# Nanobody Mutations Against a Paraburkholderia Recombinase Family Protein

The target is a recombinase family protein from Paraburkholderia, and the binder is a nanobody. Residues are numbered sequentially along each chain shown, not by an antibody scheme.

Target sequence: MATGKRIGYARVSTEEQHLDLQLAALEAYGCDRVYSDHGISGGRFDRPGLRAALAAARTGSTLVVWRLDRLGRSLSDLATLVGNLGQRGVRIVSLTESLDTGSASGRFTFHMLAALAEFERG

Starting nanobody, the first incumbent: QVQLQESGGGSVQAGGSLTLSCAASGYTDSINAIGWFRQAPGKENEGVAAILIASGSTTYADSVKGRFTISRDNAKDTVYLRMNSLKPEDTAIYYCASIVVYRGSAGFIQYWGQGTQVTVSS

Backbone model:
């Protein structure tokens, strides 16, 4: 039996109206569990919902977000997170950017993004 | 919004060469990277080559290294894929895609061209 779980994550900074859209999209995708964070000032990523989502994502799981900026503030933060999850065998899907690190095209796109992040550092 | 138009596709015998062009228009100053992807019948879309606009750095899929070269016109807005030593397995629809990264965010947008057919007969 397939064992991978679809773990959704949603975040809104100061408004509830967009959380409903994120949750509806994550539900339509078929997430087994959705974690969320609310109402914290912009630019902060210390979120218990995100930590719980990351802890629930095991080898073979998929982490699903509506948009990648729900996961971090910068391309560098994203590249680090996606790399760490990939090492654990966790796939990432972003519904808005249509990124799926489980596909050949998605892995290549992620490689391009990681290279862009490295150039910004350097 | 960015528009991409591929050209240069066609039929060639194994061992031959083709050069594809990707002309970008619209808000092209925002483009961070341009890449080529391909999809053969019955196979998933896969990345082929990419160039980061600011640094000029290039990357290639292992299956095309040494045979394909991605380059950019000094006048900007046009990216080329020179394909040498073509094999029947290179037969595919080739797509140009651009990446635009949102400032201050982990998000990005990919813009896709309509594709151009490359057929390599033995």
């Amino acid at each position: 039996m397939a064992t991978g779980k679809r773990i959704g994550y949603a975040r809104v900074s100061t408004e509830e109206q967009h959380l409903d859209l994120q949750l509806a999209a994550l539900e339509a995708y078929g997430c087994d569990r959705v974690y969320s964070d609310h109402g914290i000032s912009g630019g902060r990523f210390d979120r218990p919902g995100l930590r719980a989502a990351l802890a629930a994502a095991r080898t073979g799981s998929t982490l699903v977000v509506w948009r990648l900026d729900r996961l971090g503030r910068s391309l560098s933060d994203l590249a680090t997170l996606v790399g760490n999850l990939g090492q654990r065998g966790v796939r990432i899907v972003s519904l808005t950017e249509s990124l799926d690190t489980g596909s050949a095209s998605g892995r290549f796109t992620f490689h391009m993004l990681a290279a862009l992040a490295e150039f910004e550092r350097g | 919004q960015v528009q991409l138009q591929e050209s240069g596709g066609g039929s060639v015998q194994a061992g031959g060469s083709l050069t594809l062009s990707c002309a970008a228009s619209g808000y092209t100053d925002s483009i961070n990277a341009i890449g080529w992807f391909r999809q053969a019948p019955g196979k998933e879309n896969e990345g082929v080559a990419a160039i980061l606009i600011a640094s000029g750095s290039t990357t290639y899929a292992d299956s095309v290294k040494g045979r394909f070269t991605i380059s950019r016109d000094n006048a900007k807005d046009t990216v080329y894929l020179r394909m040498n030593s073509l094999k029947p397995e290179d037969t595919a629809i080739y797509y140009c895609a651009s990446i635009v990264v949102y400032r201050g965010s982990a998000g990005f947008i990919q813009y896709w061209g309509q594709g151009t057919q490359v057929t390599v007969s033995s």

Both the structures and the effects on binding described here are computed estimates, and none of them has been tested in the lab.

## 1. Phe108Trp

If the binder is given Phe108Trp, in CDR3, it will likely bind the target far worse, so the incumbent stays. Phe108 sits among the target's Leu68, Glu97, Leu99, Thr109 and Leu113. Trp108 keeps most of that and adds Leu78, but loses Thr109, and the binder's neighboring Gln110 loses its hydrogen bond to the same threonine. Both side chains are aromatic, so the likelier problem is size: the bulkier tryptophan may not fit without disturbing its surroundings.

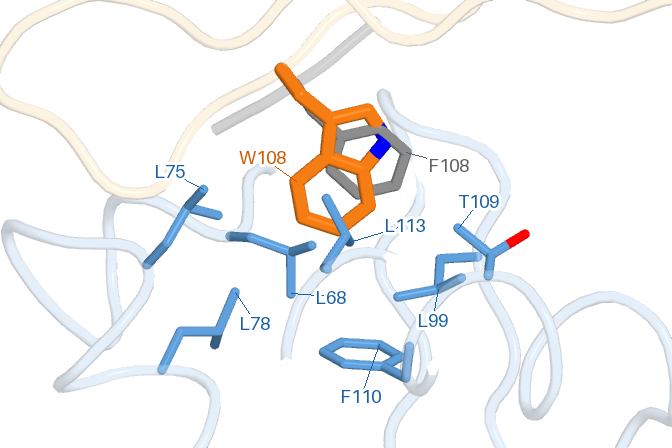
Close-up of Phe108Trp, with the old side chain in gray, the new one in orange and target residues including Leu68, Leu78, Leu99, Thr109 and Leu113 in blue. In every panel, a dashed line is a polar contact in that particular model; the text follows the consensus of the predictions, so the two can differ.

## 2. Gly107Ser

Gly107Ser, in CDR3, and binding to the target: the predicted direction is upward, and this variant becomes the incumbent. Gly107 only just reaches the target's Asp69 and Glu97. Ser107 hydrogen-bonds to Arg67, Asp69 and Glu97, and its side chain also bonds to the backbone of Asp69. The binder's Ser105 gives up a backbone pairing with Arg73 along the way. The likely reason for the gain is that a small hydroxyl suits this polar, charged patch, where glycine has no side chain to offer.

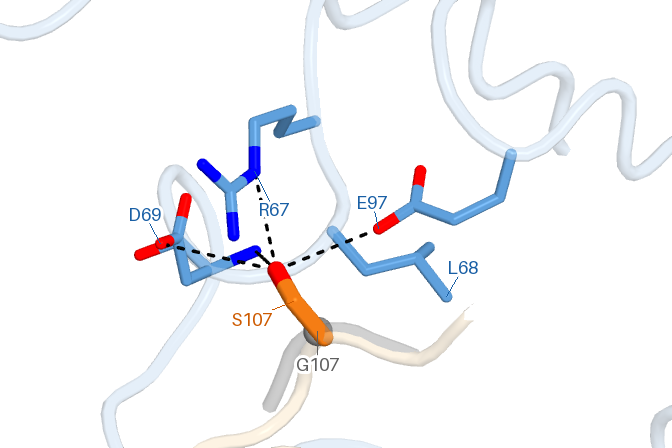
Close-up of Gly107Ser with the target's Arg67, Leu68, Asp69 and Glu97.

## 3. Ser105Gly

When Ser105Gly is introduced, in CDR3, the complex with the target is predicted to be about the same, and the incumbent stays. Ser105 lies near the target's Asp69, Arg73, Ser74 and Leu75 without a firm contact. Gly105 pairs backbone to backbone with Leu75, and the binder's Ala106 now touches Arg73. Against that, Ser107 loses its contacts with Asp69. The gains and losses may roughly cancel, which would fit a serine side chain that does little here.

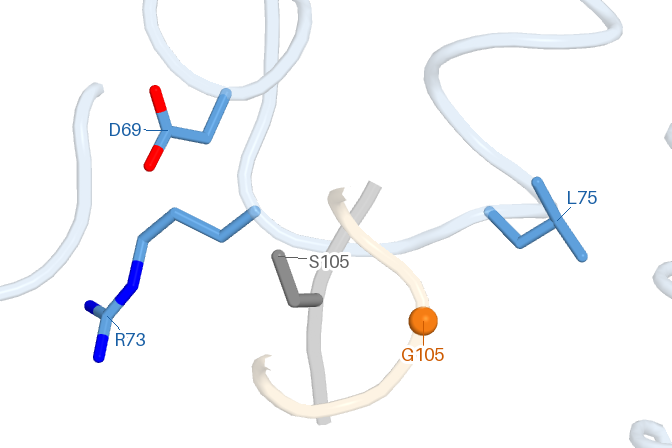
Close-up of Ser105Gly with the target's Asp69, Arg73 and Leu75.

## 4. Ala106Val and Phe108Tyr

The variant with Ala106Val and Phe108Tyr, both in CDR3, set against the incumbent, is predicted to be a weaker binder of the target. The incumbent stays. Val106 touches more of the target than Ala106 did, adding Leu68, Arg73 and Leu75 to Asp69, Ser74 and Leu78. Tyr108 loses Leu99, and the binder's Ile99 loses Leu113. One plausible reason is that tyrosine brings a polar hydroxyl into a largely greasy site, though the two mutations were not separated.

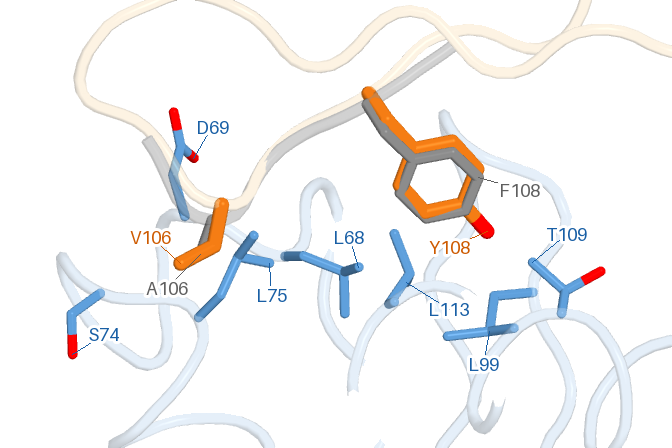
Close-up of Ala106Val and Phe108Tyr with target residues including Leu68, Asp69, Ser74, Leu75, Leu99 and Leu113.

## 5. Ile99Gly, Ala106Val and Ile109Thr

If the binder is given Ile99Gly, Ala106Val and Ile109Thr, all in CDR3, it will likely bind the target far worse. The incumbent stays. Ile99 rests on the target's Met112 and Leu113, Ala106 touches Asp69, Ser74 and Leu78, and Ile109 has no steady contact. The variant cannot be placed reliably on the target, so there are no new contacts to read. Glycine does remove all of the greasy side chain at 99, which may contribute, but the blame can't be divided.

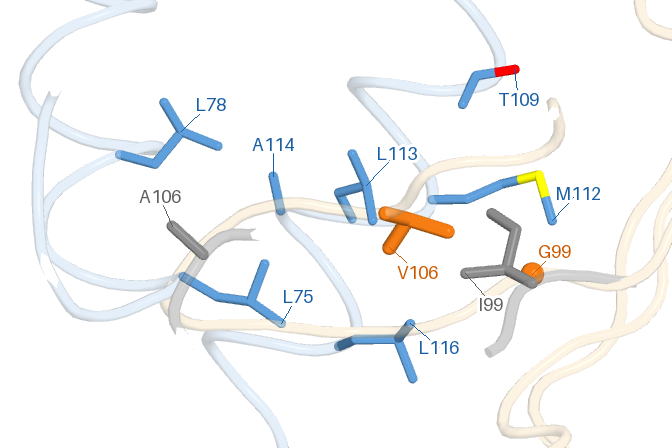
Close-up of Ala106Val and Ile99Gly, laid onto the earlier design's pose, with target residues including Leu75, Leu78, Met112 and Leu113.

## 6. Ser55Asn and Ser107Ala

Ser55Asn, in CDR2, with Ser107Ala, in CDR3, and binding to the target: the predicted direction is downward, and the incumbent stays. Asn55 keeps the contact with the target's Phe119 that Ser55 had. Ala107 loses every hydrogen bond to Arg67, Asp69 and Glu97, leaving a faint touch on Glu97, and the binder's Ala106 lets go of Ser74. Alanine has no hydroxyl to offer those polar partners, which is the likelier cause, though Ser55Asn was not tested alone.

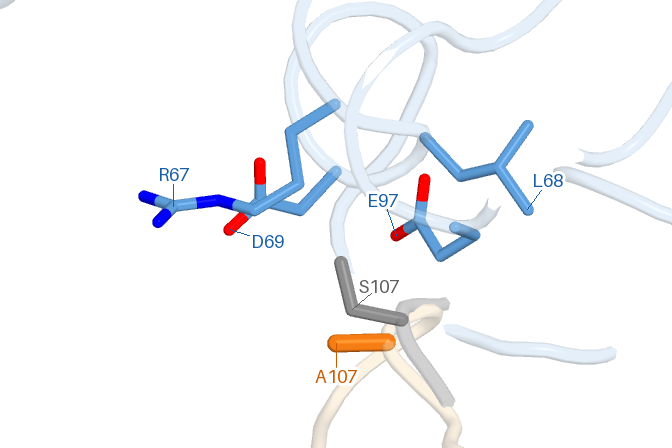
Close-up of Ser107Ala with the target's Arg67, Leu68, Asp69 and Glu97.

## 7. Ile34Thr, Ala54Val and Phe108Arg

When Ile34Thr in CDR1, Ala54Val in CDR2 and Phe108Arg in CDR3 are introduced together, the complex with the target is predicted to be far weaker. The incumbent stays. Ile34 only grazes the target's Met112, Ala54 rests on Phe119, and Phe108 fills its usual greasy site. No dependable bound arrangement emerges for the variant, so contacts can't settle the matter. A charged arginine in place of phenylalanine is a reasonable suspect, but not an isolated one.

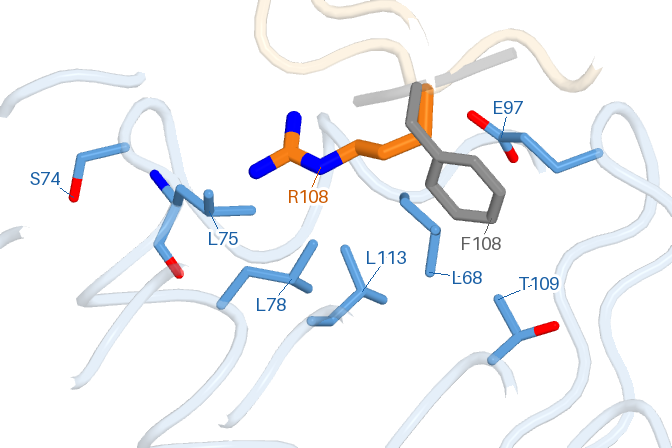
Close-up of Phe108Arg with target residues including Leu68, Leu75, Leu78, Glu97, Thr109 and Leu113.

## 8. Ser105Glu, Ser107Thr and Phe108Ile

The variant with Ser105Glu, Ser107Thr and Phe108Ile, all in CDR3, set against the incumbent, is predicted to be a weaker binder of the target, and the incumbent stays. Glu105 only brushes Arg73. Thr107 keeps its hydroxyl yet loses the hydrogen bonds Ser107 made. Ile108 holds Leu68 and Leu113 but drops Glu97, Leu99 and Thr109, and Gln110 again loses Thr109. A new backbone pairing between the binder's Ala106 and Arg73 doesn't make up for this. Isoleucine, smaller and not aromatic, probably covers too little, but the three changes arrive together.

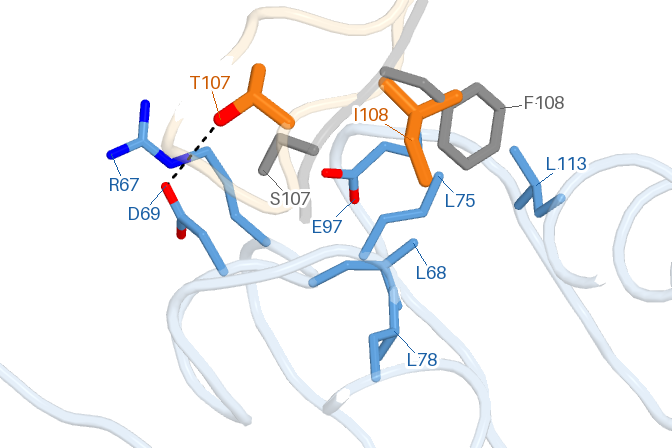
Close-up of Phe108Ile and Ser107Thr with target residues including Arg67, Leu68, Asp69, Glu97 and Leu113.

## 9. Ala33Phe and Ala106Pro

If the binder is given Ala33Phe, in CDR1, and Ala106Pro, in CDR3, it will likely bind the target better, and this pair joins Gly107Ser in the new incumbent. Ala33 hardly meets the target's Met112 and Leu116, while Phe33 rests firmly on both. Pro106 keeps Asp69, Ser74 and Leu78 and adds Leu68, Gly72, Arg73 and Leu75. Some contacts are traded elsewhere: Ile99 loses Leu113, and Ser107 loses one of its bonds to Asp69. Greater greasy contact is the likely reason, with the credit shared between the two.

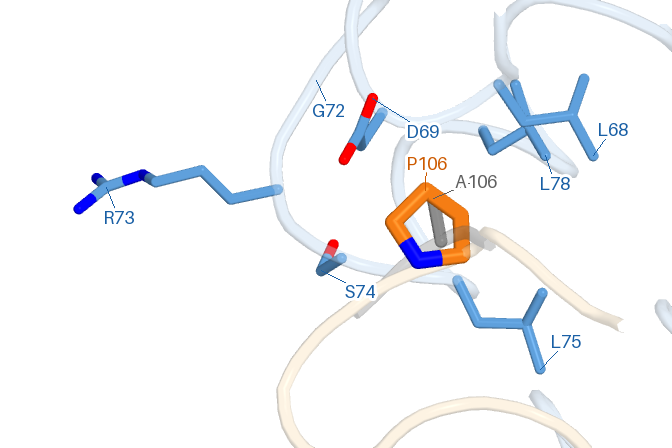
Close-up of Ala106Pro with target residues including Leu68, Asp69, Gly72, Arg73, Leu75 and Leu78.

## 10. Asn32Trp, Pro106Gly and Phe108Leu

Asn32Trp in CDR1, with Pro106Gly and Phe108Leu in CDR3, and binding to the target: the predicted direction is steeply downward. The incumbent stays. Asn32 touches the target's Leu116, and Pro106 and Phe108 both make broad contacts. The variant has no trustworthy placement on the target, so the contacts don't explain the result. Glycine and leucine do offer less surface than proline and phenylalanine, which may matter.

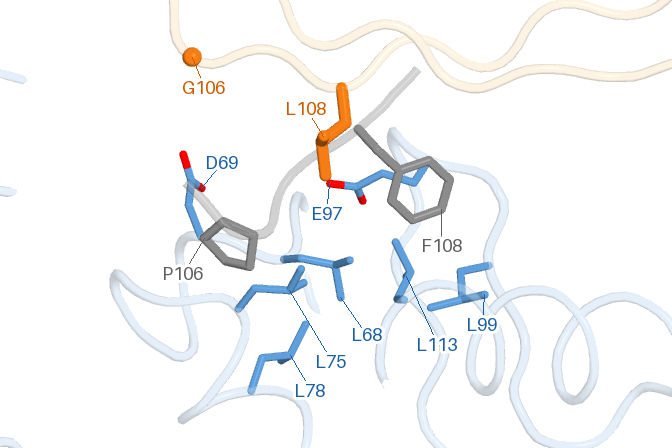
Close-up of Pro106Gly and Phe108Leu, laid onto the earlier design's pose, with target residues including Leu68, Asp69, Leu75, Leu78 and Leu113.

## 11. Gly104His and Phe108Asn

When Gly104His and Phe108Asn are introduced, both in CDR3, the complex with the target is predicted to be far weaker, and the incumbent stays. Position 104 stays at the margin, grazing Arg73 before and after. Asn108 loses all the packing of Phe108 and keeps only a hydrogen bond from its own backbone to Glu97. A small polar side chain is probably a poor match for the leucines here, though His104 was not tested apart from it.

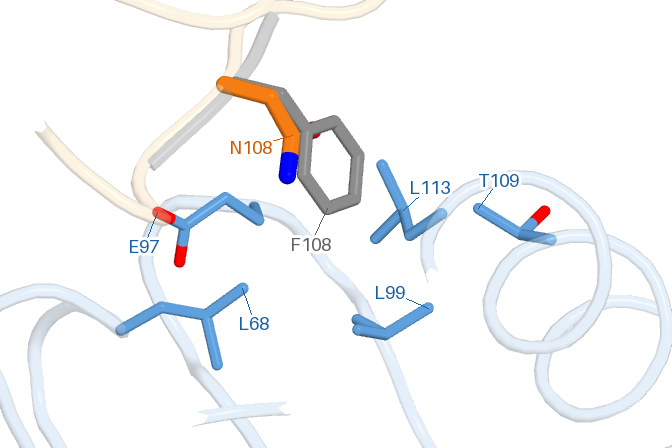
Close-up of Phe108Asn with the target's Leu68, Glu97, Leu99, Thr109 and Leu113.

## 12. Phe33Ala and Pro106Val

The variant with Phe33Ala, in CDR1, and Pro106Val, in CDR3, set against the incumbent, is predicted to be a weaker binder of the target. The incumbent stays. Ala33 falls back to a faint touch on Met112. Val106 keeps Leu68, Asp69, Ser74, Leu75 and Leu78 but loses Gly72 and Arg73. The binder's Gln110 regains its bond to Thr109, while Ser107 loses the one to the backbone of Asp69. The lost aromatic surface at 33 is a likely factor, but not a proven one.

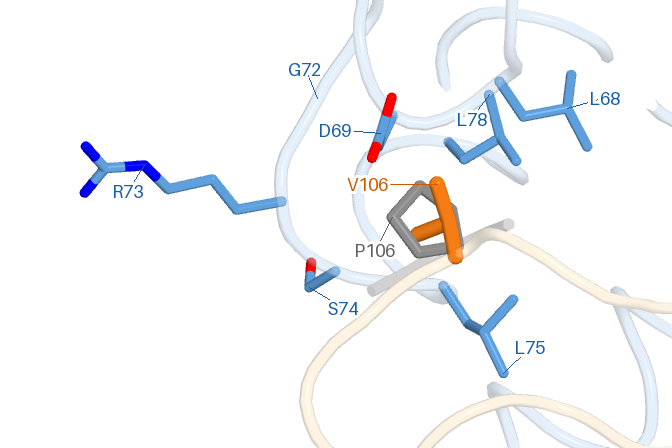
Close-up of Pro106Val with target residues including Leu68, Asp69, Gly72, Arg73, Leu75 and Leu78.

## 13. Phe33Trp, Ile99Phe and Ser107Leu

If the binder is given Phe33Trp in CDR1 with Ile99Phe and Ser107Leu in CDR3, it will likely bind the target far worse, so the incumbent stays. Trp33 bonds to the backbone of Met112 and touches Ala115, but loses Leu116. Phe99 rests on Thr109 and Met112. Leu107 loses the hydrogen bonds of Ser107 and merely skims Arg67 and Asp69. Putting a greasy side chain in that polar patch is a likely fault, though all three changes came at once.

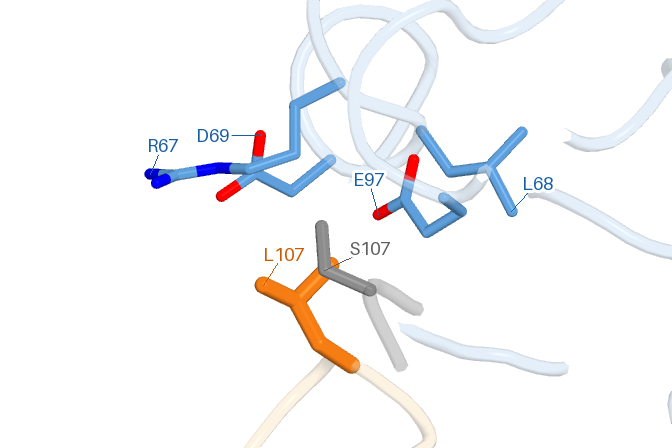
Close-up of Ser107Leu with the target's Arg67, Leu68, Asp69 and Glu97.

## 14. Thr59Leu, Ile99Leu and Val101Leu

Thr59Leu in CDR2, with Ile99Leu and Val101Leu in CDR3, and binding to the target: the predicted direction is upward, and this variant becomes the incumbent. Leu59 keeps the target's Phe108 and adds Met112. Leu99 rests firmly on Met112 and Leu113, which Ile99 only grazed. Leu101 holds Leu116, as Val101 did. Pro106 loses Ser74, a small cost. More greasy surface against a greasy helix face is the likely reason, with no way to rank the three.

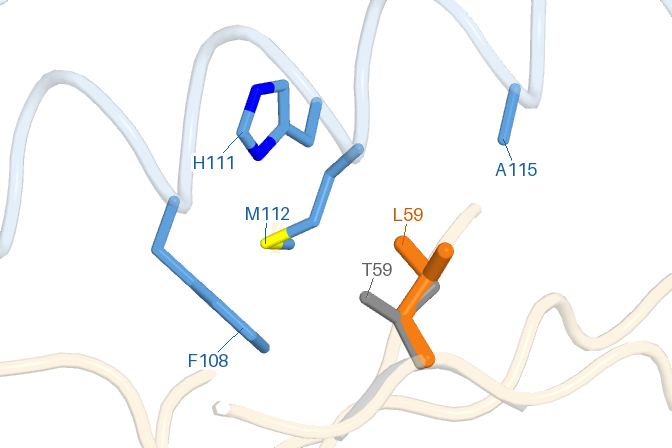
Close-up of Thr59Leu with the target's Phe108, His111, Met112 and Ala115.

## 15. Ser55Ala

When Ser55Ala is introduced, in CDR2, the complex with the target is predicted to be about the same. The incumbent stays. Ala55 rests on the target's Phe119 just as Ser55 did, and the only recorded loss is a contact between the binder's Ser107 and Asp69. The serine hydroxyl probably contributes little at this spot.

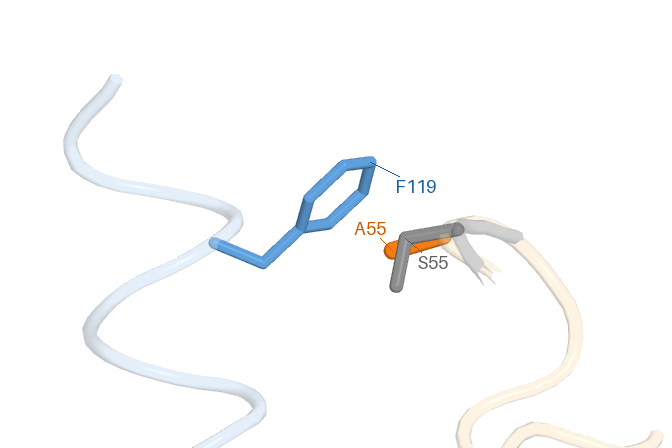
Close-up of Ser55Ala with the target's Phe119.

## 16. Phe33His, Ser55Tyr and Ser105Glu

The variant with Phe33His in CDR1, Ser55Tyr in CDR2 and Ser105Glu in CDR3, set against the incumbent, is predicted to be a far weaker binder of the target, and the incumbent stays. His33 still touches Met112 and Leu116, and Tyr55 still touches Phe119. Glu105 forms a salt bridge with Arg67 but sits close to Asp69, which carries the same negative charge. That repulsion may offset the salt bridge, yet the contacts don't fully explain so large a drop.

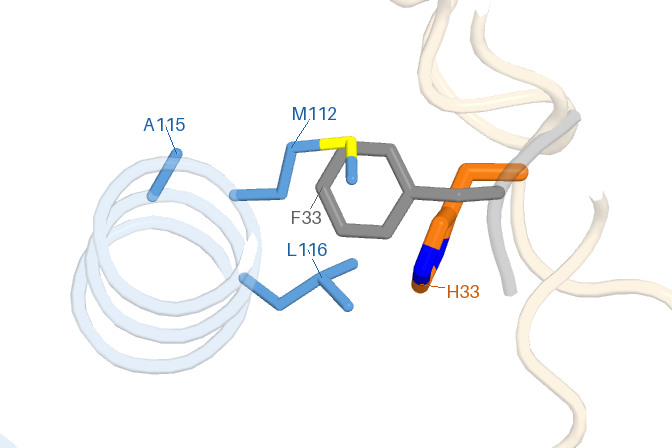
Close-up of Phe33His with the target's Met112, Ala115 and Leu116.

## 17. Leu59Thr and Ser107Gly

If the binder is given Leu59Thr, in CDR2, and Ser107Gly, in CDR3, it will likely bind the target worse, and the incumbent stays. Thr59 keeps Phe108 but loses Met112. Gly107 gives up the hydrogen bonds to Arg67, Glu97 and the backbone of Asp69. The binder's Leu99 also loses Met112, and Tyr102 loses Arg67. Losing the serine hydroxyl is a likely part of it, with the shorter, more polar threonine perhaps adding to the loss.

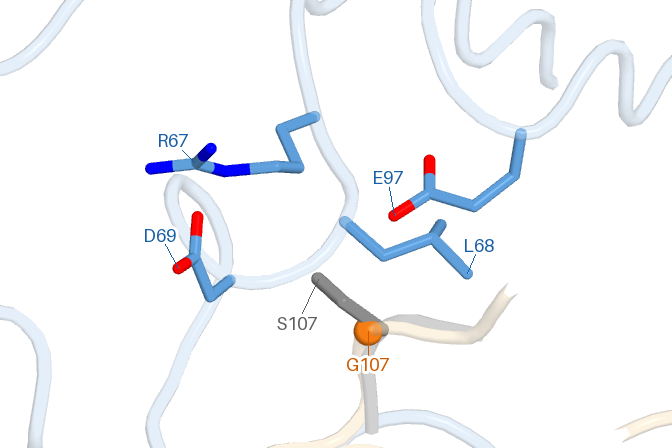
Close-up of Ser107Gly with the target's Arg67, Leu68, Asp69 and Glu97.

## The overall best design

The overall best is the starting nanobody with Ala33Phe, Thr59Leu, Ile99Leu, Val101Leu, Ala106Pro and Gly107Ser. It is predicted to bind far better than the start.

Final sequence: QVQLQESGGGSVQAGGSLTLSCAASGYTDSINFIGWFRQAPGKENEGVAAILIASGSTLYADSVKGRFTISRDNAKDTVYLRMNSLKPEDTAIYYCASLVLYRGSPSFIQYWGQGTQVTVSS

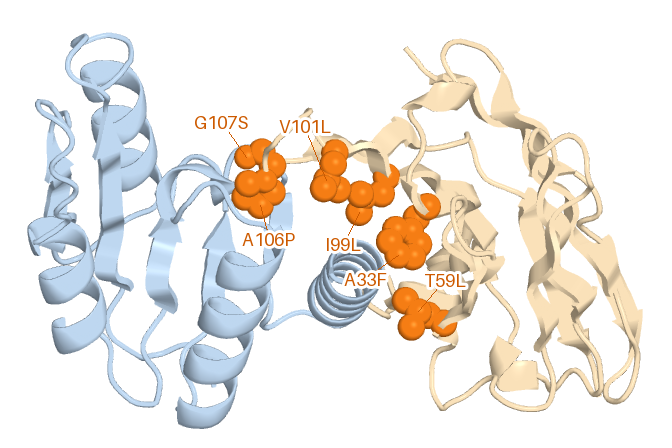
The whole final complex, with the target in pale blue, the binder in pale orange and the side chains that differ from the start as orange spheres.

## What this target wants from a binder

The predictions favor a greasy core with a small polar contact beside it. At 108 they favor phenylalanine: tryptophan alone is far worse, and every other replacement sits in a losing combination. Around it, they favor phenylalanine at 33 and leucine at 59, 99 and 101, facing the target's Phe108, Met112, Leu113 and Leu116, though these gains came in groups. Proline at 106 is favored with similar doubt.

At 107 they favor serine, whose gain over glycine was seen alone, beside Arg67, Asp69 and Glu97. Alanine, threonine, leucine and a return to glycine all appear in weaker combinations, so a hydroxyl by itself doesn't seem to be enough.

Positions 55 and 105 look more forgiving, since alanine and glycine respectively change little. Glutamate at 105 is best avoided near Asp69, as both combinations containing it lose. So is any swap that puts polar or charged groups at 108, or greasy bulk at 107.